# Reshaping a helical minibinder against an Alteromonas DUF3575 protein

The surface covered by the binder is made mostly of β-strands, lined with leucine, isoleucine and aromatic side chains and interrupted by glycines. It belongs to a DUF3575 domain-containing protein from an unclassified Alteromonas, and the sequence shown may be just one domain. The 79-residue binder lays three helices and an N-terminal loop across it.

Target sequence: MMKKLTLGLSALICIPCIATADGFDFSLSGGFPFLITPTVSTTHDGIEYYANLKIGLDGGLSLGAEKQYGNHVYGVFIGAVGARKTEFSCFDNDECDFILFEFEEKTTQGIGLSYEYRFNSTRDGWAFRLEGGYGEESRHNEKRFDGNVQIVYHF

Starting binder: GEEEEEDGDYPPFDDPAADFFYFSAKLLAKYGKDNPDLKEIASLVKSFVDYAKKNKNSKKKRKQGMASFLAKSLAVLSR

Predicted starting complex, target first:
């Protein structure tokens, strides 16, 4: 079995410095290219700090901070921005039409901006989230823009 | 709705929420079939969704389920 990356575990566990928050909040999202993303967050002085584990065919950890203004939430983050395959895979010129879901995607790691629309002005229930940013695909060291979309359920 | 979170924990984790995450888990299992860790995580998602549906009116239990799901997912990806 291939050894797992432990970066996500360290980041999620090693940030217990919540001196003023009442506790942790959780959310779960699904979307593209990251199919499942659990998030833990805490709020300090009106700023929501969070860590999440974006899970897809390739994934990654993200850490961020965001602030809500009405139903809108704006933020910045570092970590997994998106994932795309690095190259299209055609064996010959005439077989590409049927391979729409090539899931050997590689995560773009970098810096991003986040926008979330919460259907309730409170941080509970459904939300729609867009993230975009710039980073580097680790396998080929190619810098690129990337992004992801999410439908979020806040517990 | 406001103040529902204190009355019986709003919003309930209902059938549309469950269906969405069942679908996400199915996609993860289908397209990650060559990766046993992704198949295991898909199973963990389904288990959490079942638990959250069973406890749709208890925010406390749903939070406990999320914490458990997150810990188990990290364990799978870390081994």
């Amino acid at each position: 079995m291939m050894k797992k990356l432990t970066l996500g575990l360290s980041a999620l566990i090693c940030i217990p410095c919540i001196a003023t928050a009442d506790g942790f909040d959780f959310s779960l999202s699904g979307g593209f290219p990251f199919l499942i993303t659990p998030t833990v967050s805490t709020t300090h002085d009106g700023i929501e700090y969070y860590a999440n584990l974006k899970i897809g065919l390739d994934g990654g950890l993200s850490l961020g901070a965001e602030k809500q203004y009405g139903n809108h939430v704006y933020g910045v983050f570092i970590g997994a921005v998106g994932a795309r395959k690095t190259e299209f895979s055609c064996f010959d010129n005439d077989e590409c039409d049927f391979i729409l879901f090539e899931f050997e995607e590689k995560t773009t790691q970098g810096i991003g901006l986040s926008y979330e629309y919460r259907f309730n002005s409170t941080r509970d229930g459904w939300a729609f989230r867009l993230e975009g940013g710039y980073g580097e695909e680790s396998r080929h060291n190619e810098k690129r823009f990337d992004g992801n979309v999410q439908i979020v359920y806040h517990f | 709705g406001e103040e529902e979170e204190e009355d019986g924990d709003y919003p309930p984790f209902d059938d549309p929420a469950a269906d969405f995450f069942y679908f996400s888990a199915k996609l993860l299992a289908k397209y990650g079939k060559d990766n046993p860790d992704l198949k295991e995580i898909a199973s963990l998602v389904k288990s959490f969704v079942d638990y959250a549906k069973k406890n749709k009116n208890s925010k406390k239990k749903r939070k406990q389920g999320m914490a458990s799901f997150l810990a188990k997912s990290l364990a799978v990806l870390s081994r």

All structures here are computed, and every verdict on binding comes from a prediction for the interface, not a measurement. Each round makes a mutation in the template, the best design so far, and compares the two. Mutations always refer to the binder.

## The patch around target Leu35 and Leu57

In round 1, p.Leu28Met is predicted to destabilize the complex greatly. Binder Leu28, in helix 1, rests against target Leu35, Ile55 and Gly56. Methionine keeps Leu35 but trades the other two for Ile36. Elsewhere, binder Phe21 gains target Ile36 and binder Met66 loses target Phe155. Methionine is also hydrophobic, so the loss may reflect the fit of its flexible, unbranched chain.

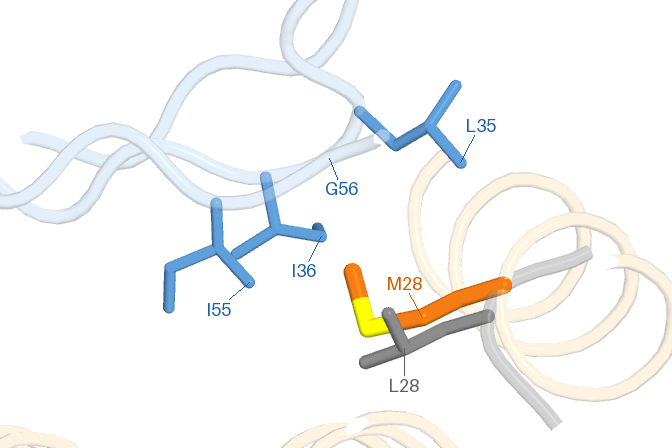
Binder p.Leu28Met near target Leu35, Ile36, Ile55 and Gly56, with the old side chain gray, the new one orange and target residues blue, as in all close-ups. The close-ups each come from a single predicted structure, whose polar contacts are dashed; the discussion ignores those that don't recur across predictions.

Round 2 brings p.Leu27Ile, and predicted affinity decreases sharply. Both side chains touch target Leu35 from helix 1, so the contacts do not explain the drop. Isoleucine branches closer to the backbone, which might suit the helix less well.

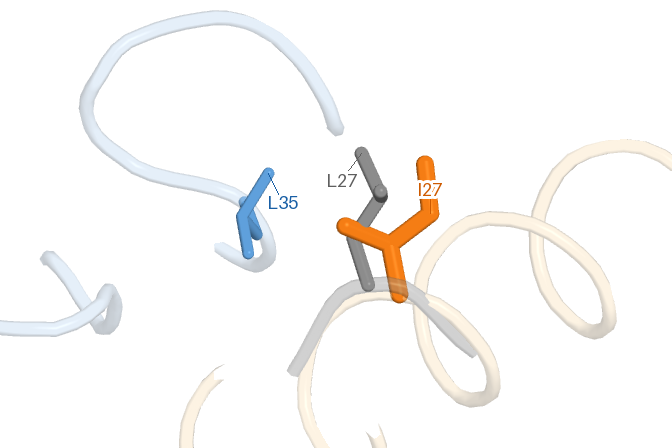
Binder p.Leu27Ile beside target Leu35.

The mutation p.Leu28Thr, in round 3, is predicted to weaken binding. Where leucine meets target Leu35, Ile55 and Gly56, the shorter, more polar threonine only grazes Leu35 and Ile36, probably leaving the patch underfilled. Binder Leu27 also loses target Leu35, while binder Leu70 and Leu77 pick up target Ile15 and Ile55, respectively.

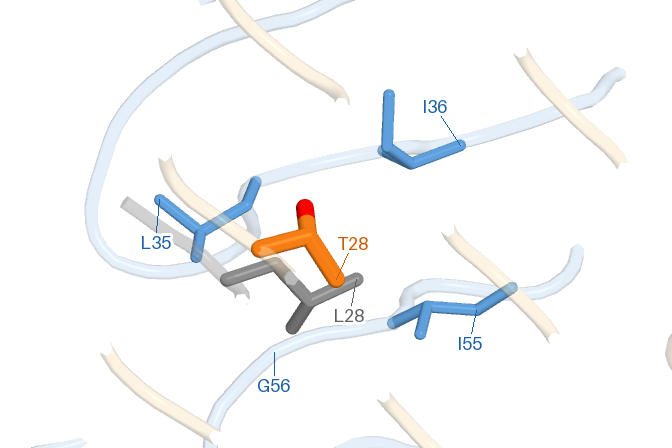
Binder p.Leu28Thr with target Leu35, Ile36, Ile55 and Gly56.

Round 4 tries p.Leu38Lys, which is predicted to be highly damaging. Binder Leu38, in helix 2, leans on target Leu57, but the lysine variant cannot be placed reliably on the target. A charge is plausibly a poor partner for that nonpolar side chain. The starting design remains the template.

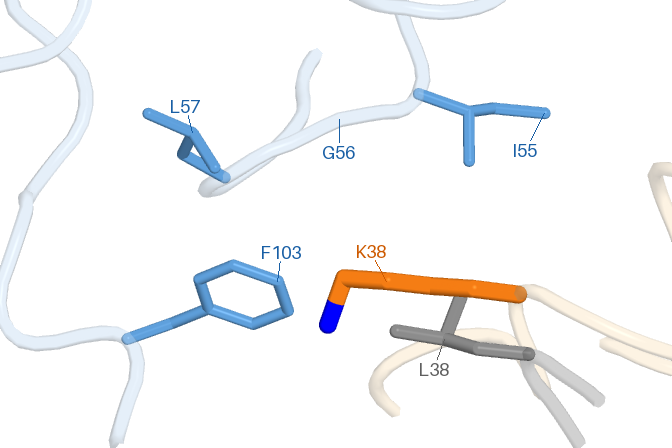
Binder p.Leu38Lys near target Ile55, Gly56, Leu57 and Phe103.

## From target Leu53 to Phe155

With p.Leu77Gln in round 5, predicted affinity increases. Leucine, near the end of helix 3, lies against target Leu53, whereas glutamine only brushes Leu53 and Ile55. These lighter contacts do not account for the gain, though a polar residue may be comfortable so near the binder's terminus. Gln77 enters the template.

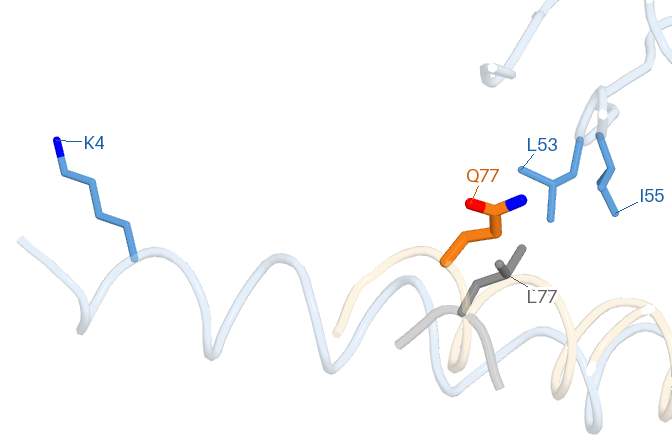
Binder p.Leu77Gln with target Lys4, Leu53 and Ile55.

In round 6, p.Arg62Glu is predicted to weaken binding severely. Binder Arg62, in helix 3, sits against target Phe155, and with glutamate no dependable arrangement of the complex emerges. Arginine's long chain and flat, positive tip can pair well with an aromatic ring, an advantage that a shorter, negative side chain presumably gives up.

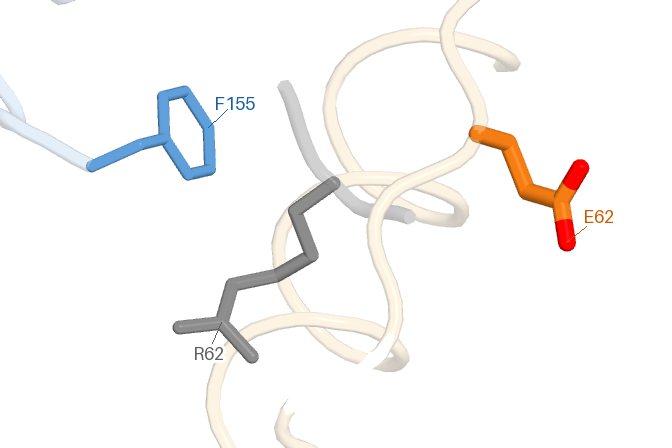
Binder p.Arg62Glu beside target Phe155, with the variant laid onto the earlier design's pose.

Round 7 introduces p.Phe48Leu, which is predicted to be tolerated, with little net change. From helix 2, phenylalanine reaches target Leu28 and Phe155, while leucine just skims target Leu28. Binder Phe13 gains a backbone hydrogen bond to target Tyr153. The ring appears dispensable, but with no clear improvement the template keeps Phe48.

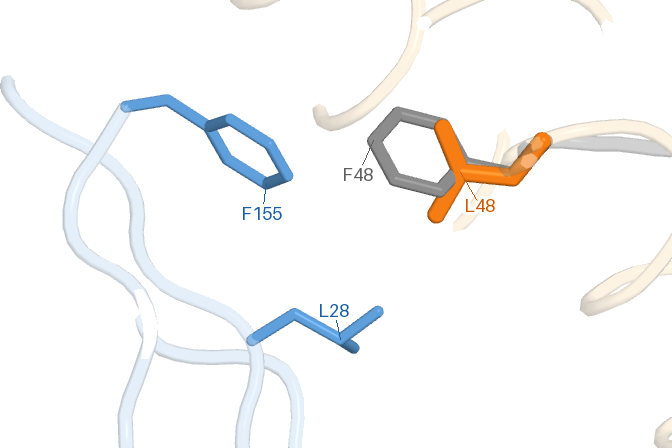
Binder p.Phe48Leu with target Leu28 and Phe155.

## Around target Ile36 and Ile55

For p.Leu28Phe, in round 8, the prediction is a strongly destabilized complex. Leucine fits against target Leu35, Ile55 and Gly56, but the phenylalanine variant has no trustworthy binding position from which to read contacts. A broad, rigid ring may be awkward to accommodate here.

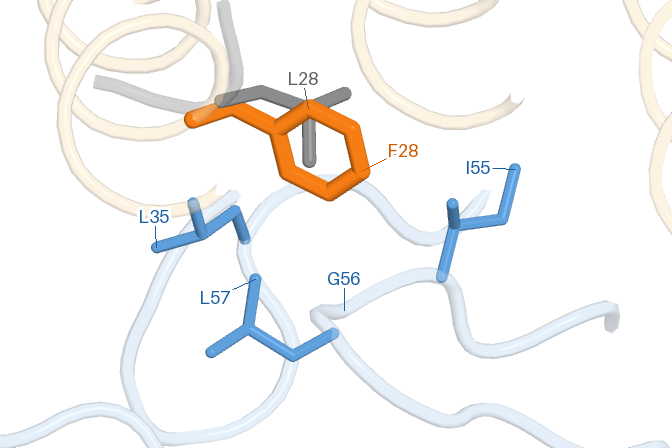
Binder p.Leu28Phe near target Leu35, Ile55, Gly56 and Leu57.

Predicted affinity falls steeply in round 9, with p.Phe69Tyr. In this template, binder Phe69 of helix 3 contacts target Leu28, Ile36 and Pro38, and tyrosine retains only Pro38. The sole chemical difference is a hydroxyl, which probably lacks room or a hydrogen-bonding partner among these nonpolar side chains.

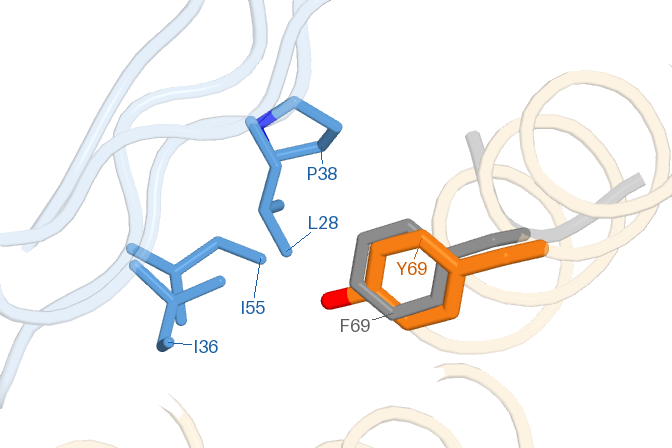
Binder p.Phe69Tyr with target Leu28, Ile36, Pro38 and Ile55.

Round 10 makes p.Ser24Gln, which is predicted to strengthen binding. Serine, in helix 1, touches only target Ile36. Glutamine keeps that contact, extends to target Gly30 and forms hydrogen bonds to the backbone of target Gly31 and Leu35. Glycines leave the main chain accessible, and the longer reach of the amide likely lets it take advantage of that. The template now carries Gln24 and Gln77.

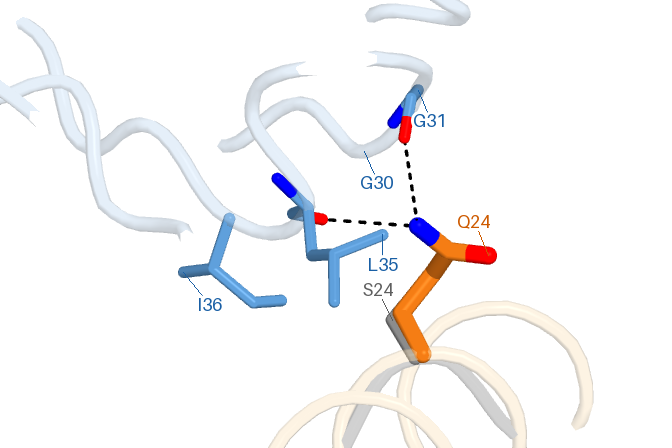
Binder p.Ser24Gln with target Gly30, Gly31, Leu35 and Ile36.

## The strands beneath the helical bundle

In round 11, p.Leu70Met is predicted to leave binding essentially unchanged. Leucine, in helix 3, covers target Pro38 and Val40, and methionine covers both and adds Thr39. The site seems to accept either hydrophobic shape, and the added contact brings no evident benefit. Leu70 stays.

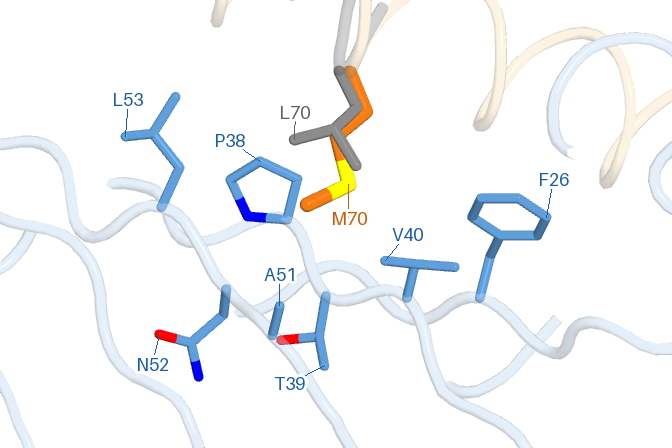
Binder p.Leu70Met near target Phe26, Pro38, Thr39, Val40 and Leu53.

Round 12 tests p.Phe21Ser, and a large decrease in affinity is predicted. The ring of binder Phe21, in helix 1, spans target Leu28, Ser29 and Tyr153, while serine scarcely reaches target Leu28. Binder Arg62 also loses target Phe155, and binder Phe69 loses target Ile36. The ring probably both fills space and supports the surrounding interface.

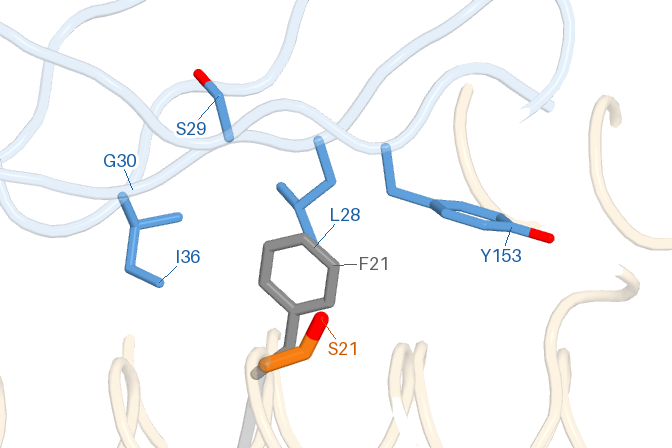
Binder p.Phe21Ser with target Leu28, Ser29, Gly30, Ile36 and Tyr153.

The mutation in round 13, p.Ser73Ala, is predicted to be neutral. Either small residue in helix 3 makes only glancing contact with target Leu53 and Ile55, suggesting that the hydroxyl contributes little. Binder Pro11 and Phe13 gain backbone hydrogen bonds to target Tyr153 without a clear payoff, and the template retains Ser73.

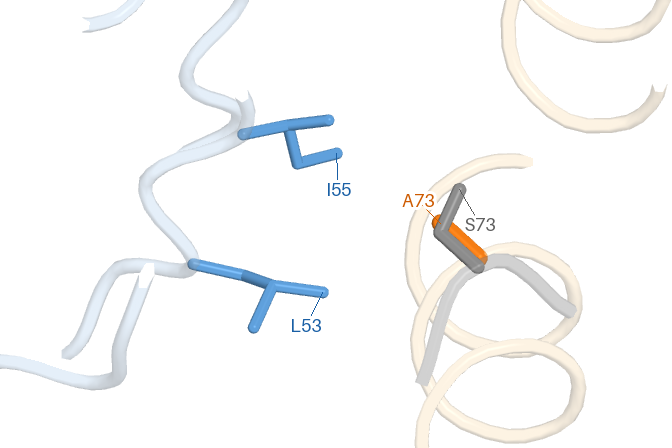
Binder p.Ser73Ala beside target Leu53 and Ile55.

In round 14, p.Val45Trp is predicted to be very damaging. Valine, in helix 2, nestles against target Ile36, whereas tryptophan meets target Leu28 instead. Binder Gln24 loses target Ile36, binder Leu27 loses target Leu35, and the backbone hydrogen bond from binder Pro12 to target Tyr153 disappears. Such scattered losses suggest that the bulky indole pushes its neighbours out of place.

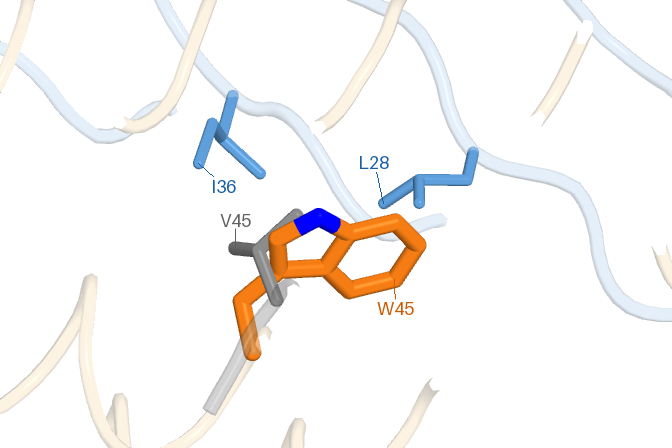
Binder p.Val45Trp with target Leu28 and Ile36.

Round 15 repeats p.Leu28Phe, now with Gln24 in the template, and it is predicted to weaken binding, though less drastically than in round 8. Phenylalanine keeps leucine's contacts with target Leu35, Ile55 and Gly56 and adds Ile36, which binder Phe21 also gains. The contacts alone do not explain the decline. Together with methionine and threonine, this result suggests that leucine's particular shape matters more than how many neighbours a side chain touches.

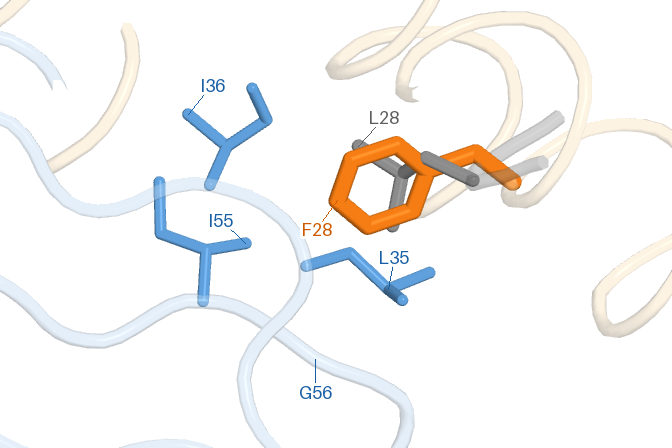
Binder p.Leu28Phe with target Leu35, Ile36, Ile55 and Gly56.

## Helix 3 beside target Phe26

With p.Met66Lys in round 16, the complex is predicted to be greatly destabilized. Binder Met66 lies among target Phe26, Leu28, Pro38 and Phe155. Lysine holds no consistent contact with the target, and the binder docks differently. Although the two side chains are similar in length, burying a charge in this nonpolar cluster is probably too costly.

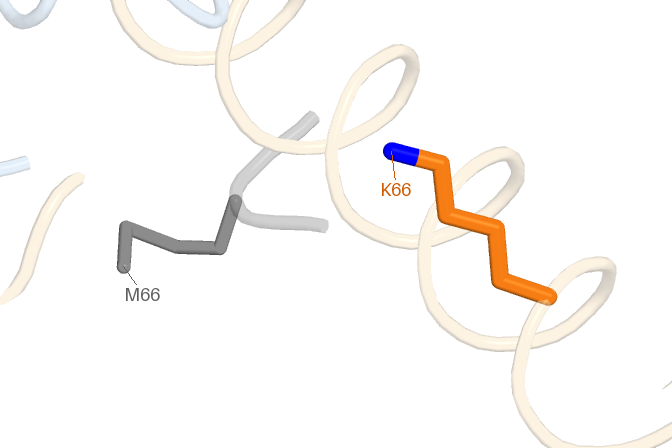
Binder p.Met66Lys, with the old binder laid onto the new pose and no target residue close enough to be drawn.

Round 17 applies p.Lys63Leu, which is predicted to weaken binding substantially. Binder Lys63 runs alongside target Phe26 and donates a hydrogen bond to the backbone of target Phe24. Leucine preserves the Phe26 contact but has no side-chain donor, so the missing bond is a likely cause.

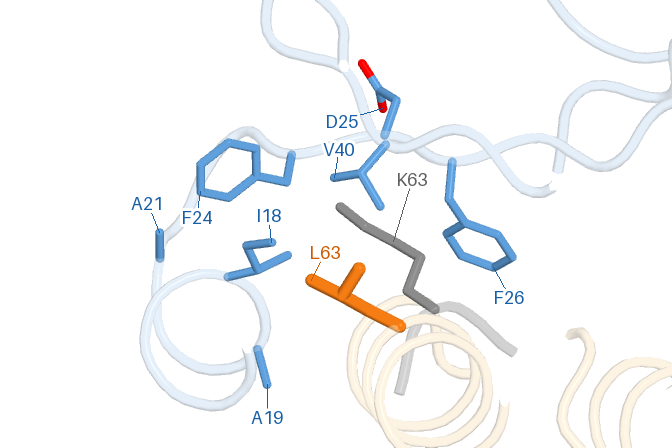
Binder p.Lys63Leu near target Ala21, Phe24, Asp25 and Phe26.

In round 18, predicted affinity holds about steady with p.Ala67Met. Alanine touches target Ala19 and Phe26, and methionine keeps only Phe26, while binder Pro11 gains a backbone hydrogen bond to target Tyr153. There seems to be room for a longer side chain but no reward for it, and Ala67 remains.

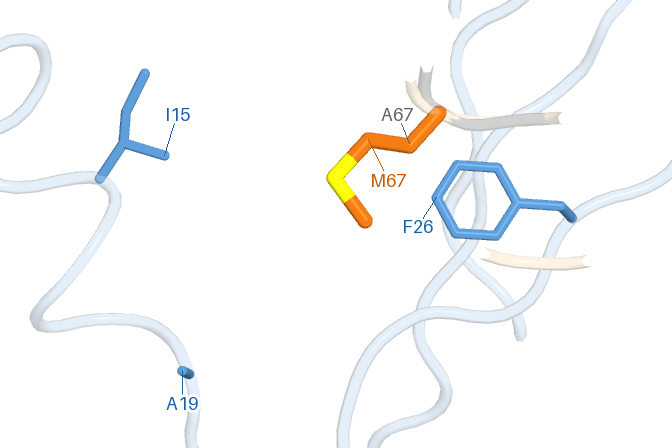
Binder p.Ala67Met with target Ile15, Ala19 and Phe26.

## The assembled interface

The best design overall is p.Ser24Gln + p.Leu77Gln. It is predicted to bind more strongly than the starting design, and its interface is modelled with confidence.

Final binder: GEEEEEDGDYPPFDDPAADFFYFQAKLLAKYGKDNPDLKEIASLVKSFVDYAKKNKNSKKKRKQGMASFLAKSLAVQSR

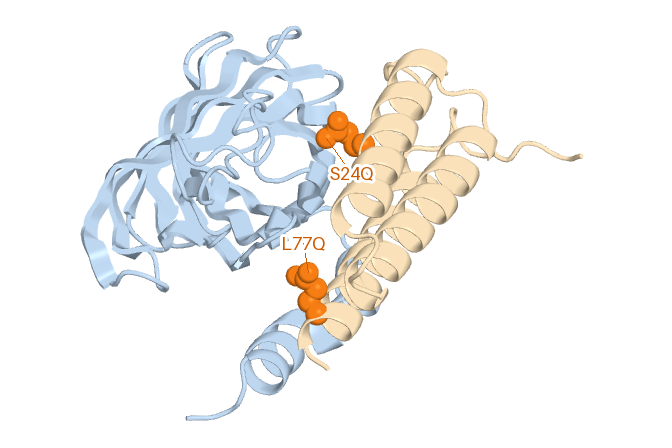
The whole final complex, with the target pale blue, the binder pale orange and the side chains that differ from the start as orange spheres.

## What this target wants from a binder

The predictions favor a closely fitted hydrophobic face. On the binder, that means an aromatic Phe21 over target Leu28 and Tyr153, an uncharged Met66 among target Phe26, Pro38 and Phe155, and Phe69 and a compact Val45 against target Ile36. Leucine is preferred at binder positions 27, 28 and 38, facing the patch formed by target Leu35, Ile55 and Leu57. Binder Phe13, Ala17 and Phe20 also cover the region around target Trp126 and Tyr153, but their importance is untested.

Polar side chains are favored at particular spots. Binder Gln24 reaches the backbone of target Gly31 and Leu35, Lys63 bonds to the backbone of target Phe24, and Arg62 lies against target Phe155. Glutamine is also preferred to leucine at binder position 77, for less certain reasons. Binder positions 48, 67, 70 and 73 each tolerate the one alternative tried, without a predicted gain.

The predictions argue against lysine at binder positions 38 and 66, glutamate at 62, leucine at 63, a small polar residue at 21, tryptophan at 45 and an added hydroxyl at 69. Even conservative replacements of binder Leu27 and Leu28 are disfavored, so the modelled interface appears to depend on shape as well as hydrophobicity.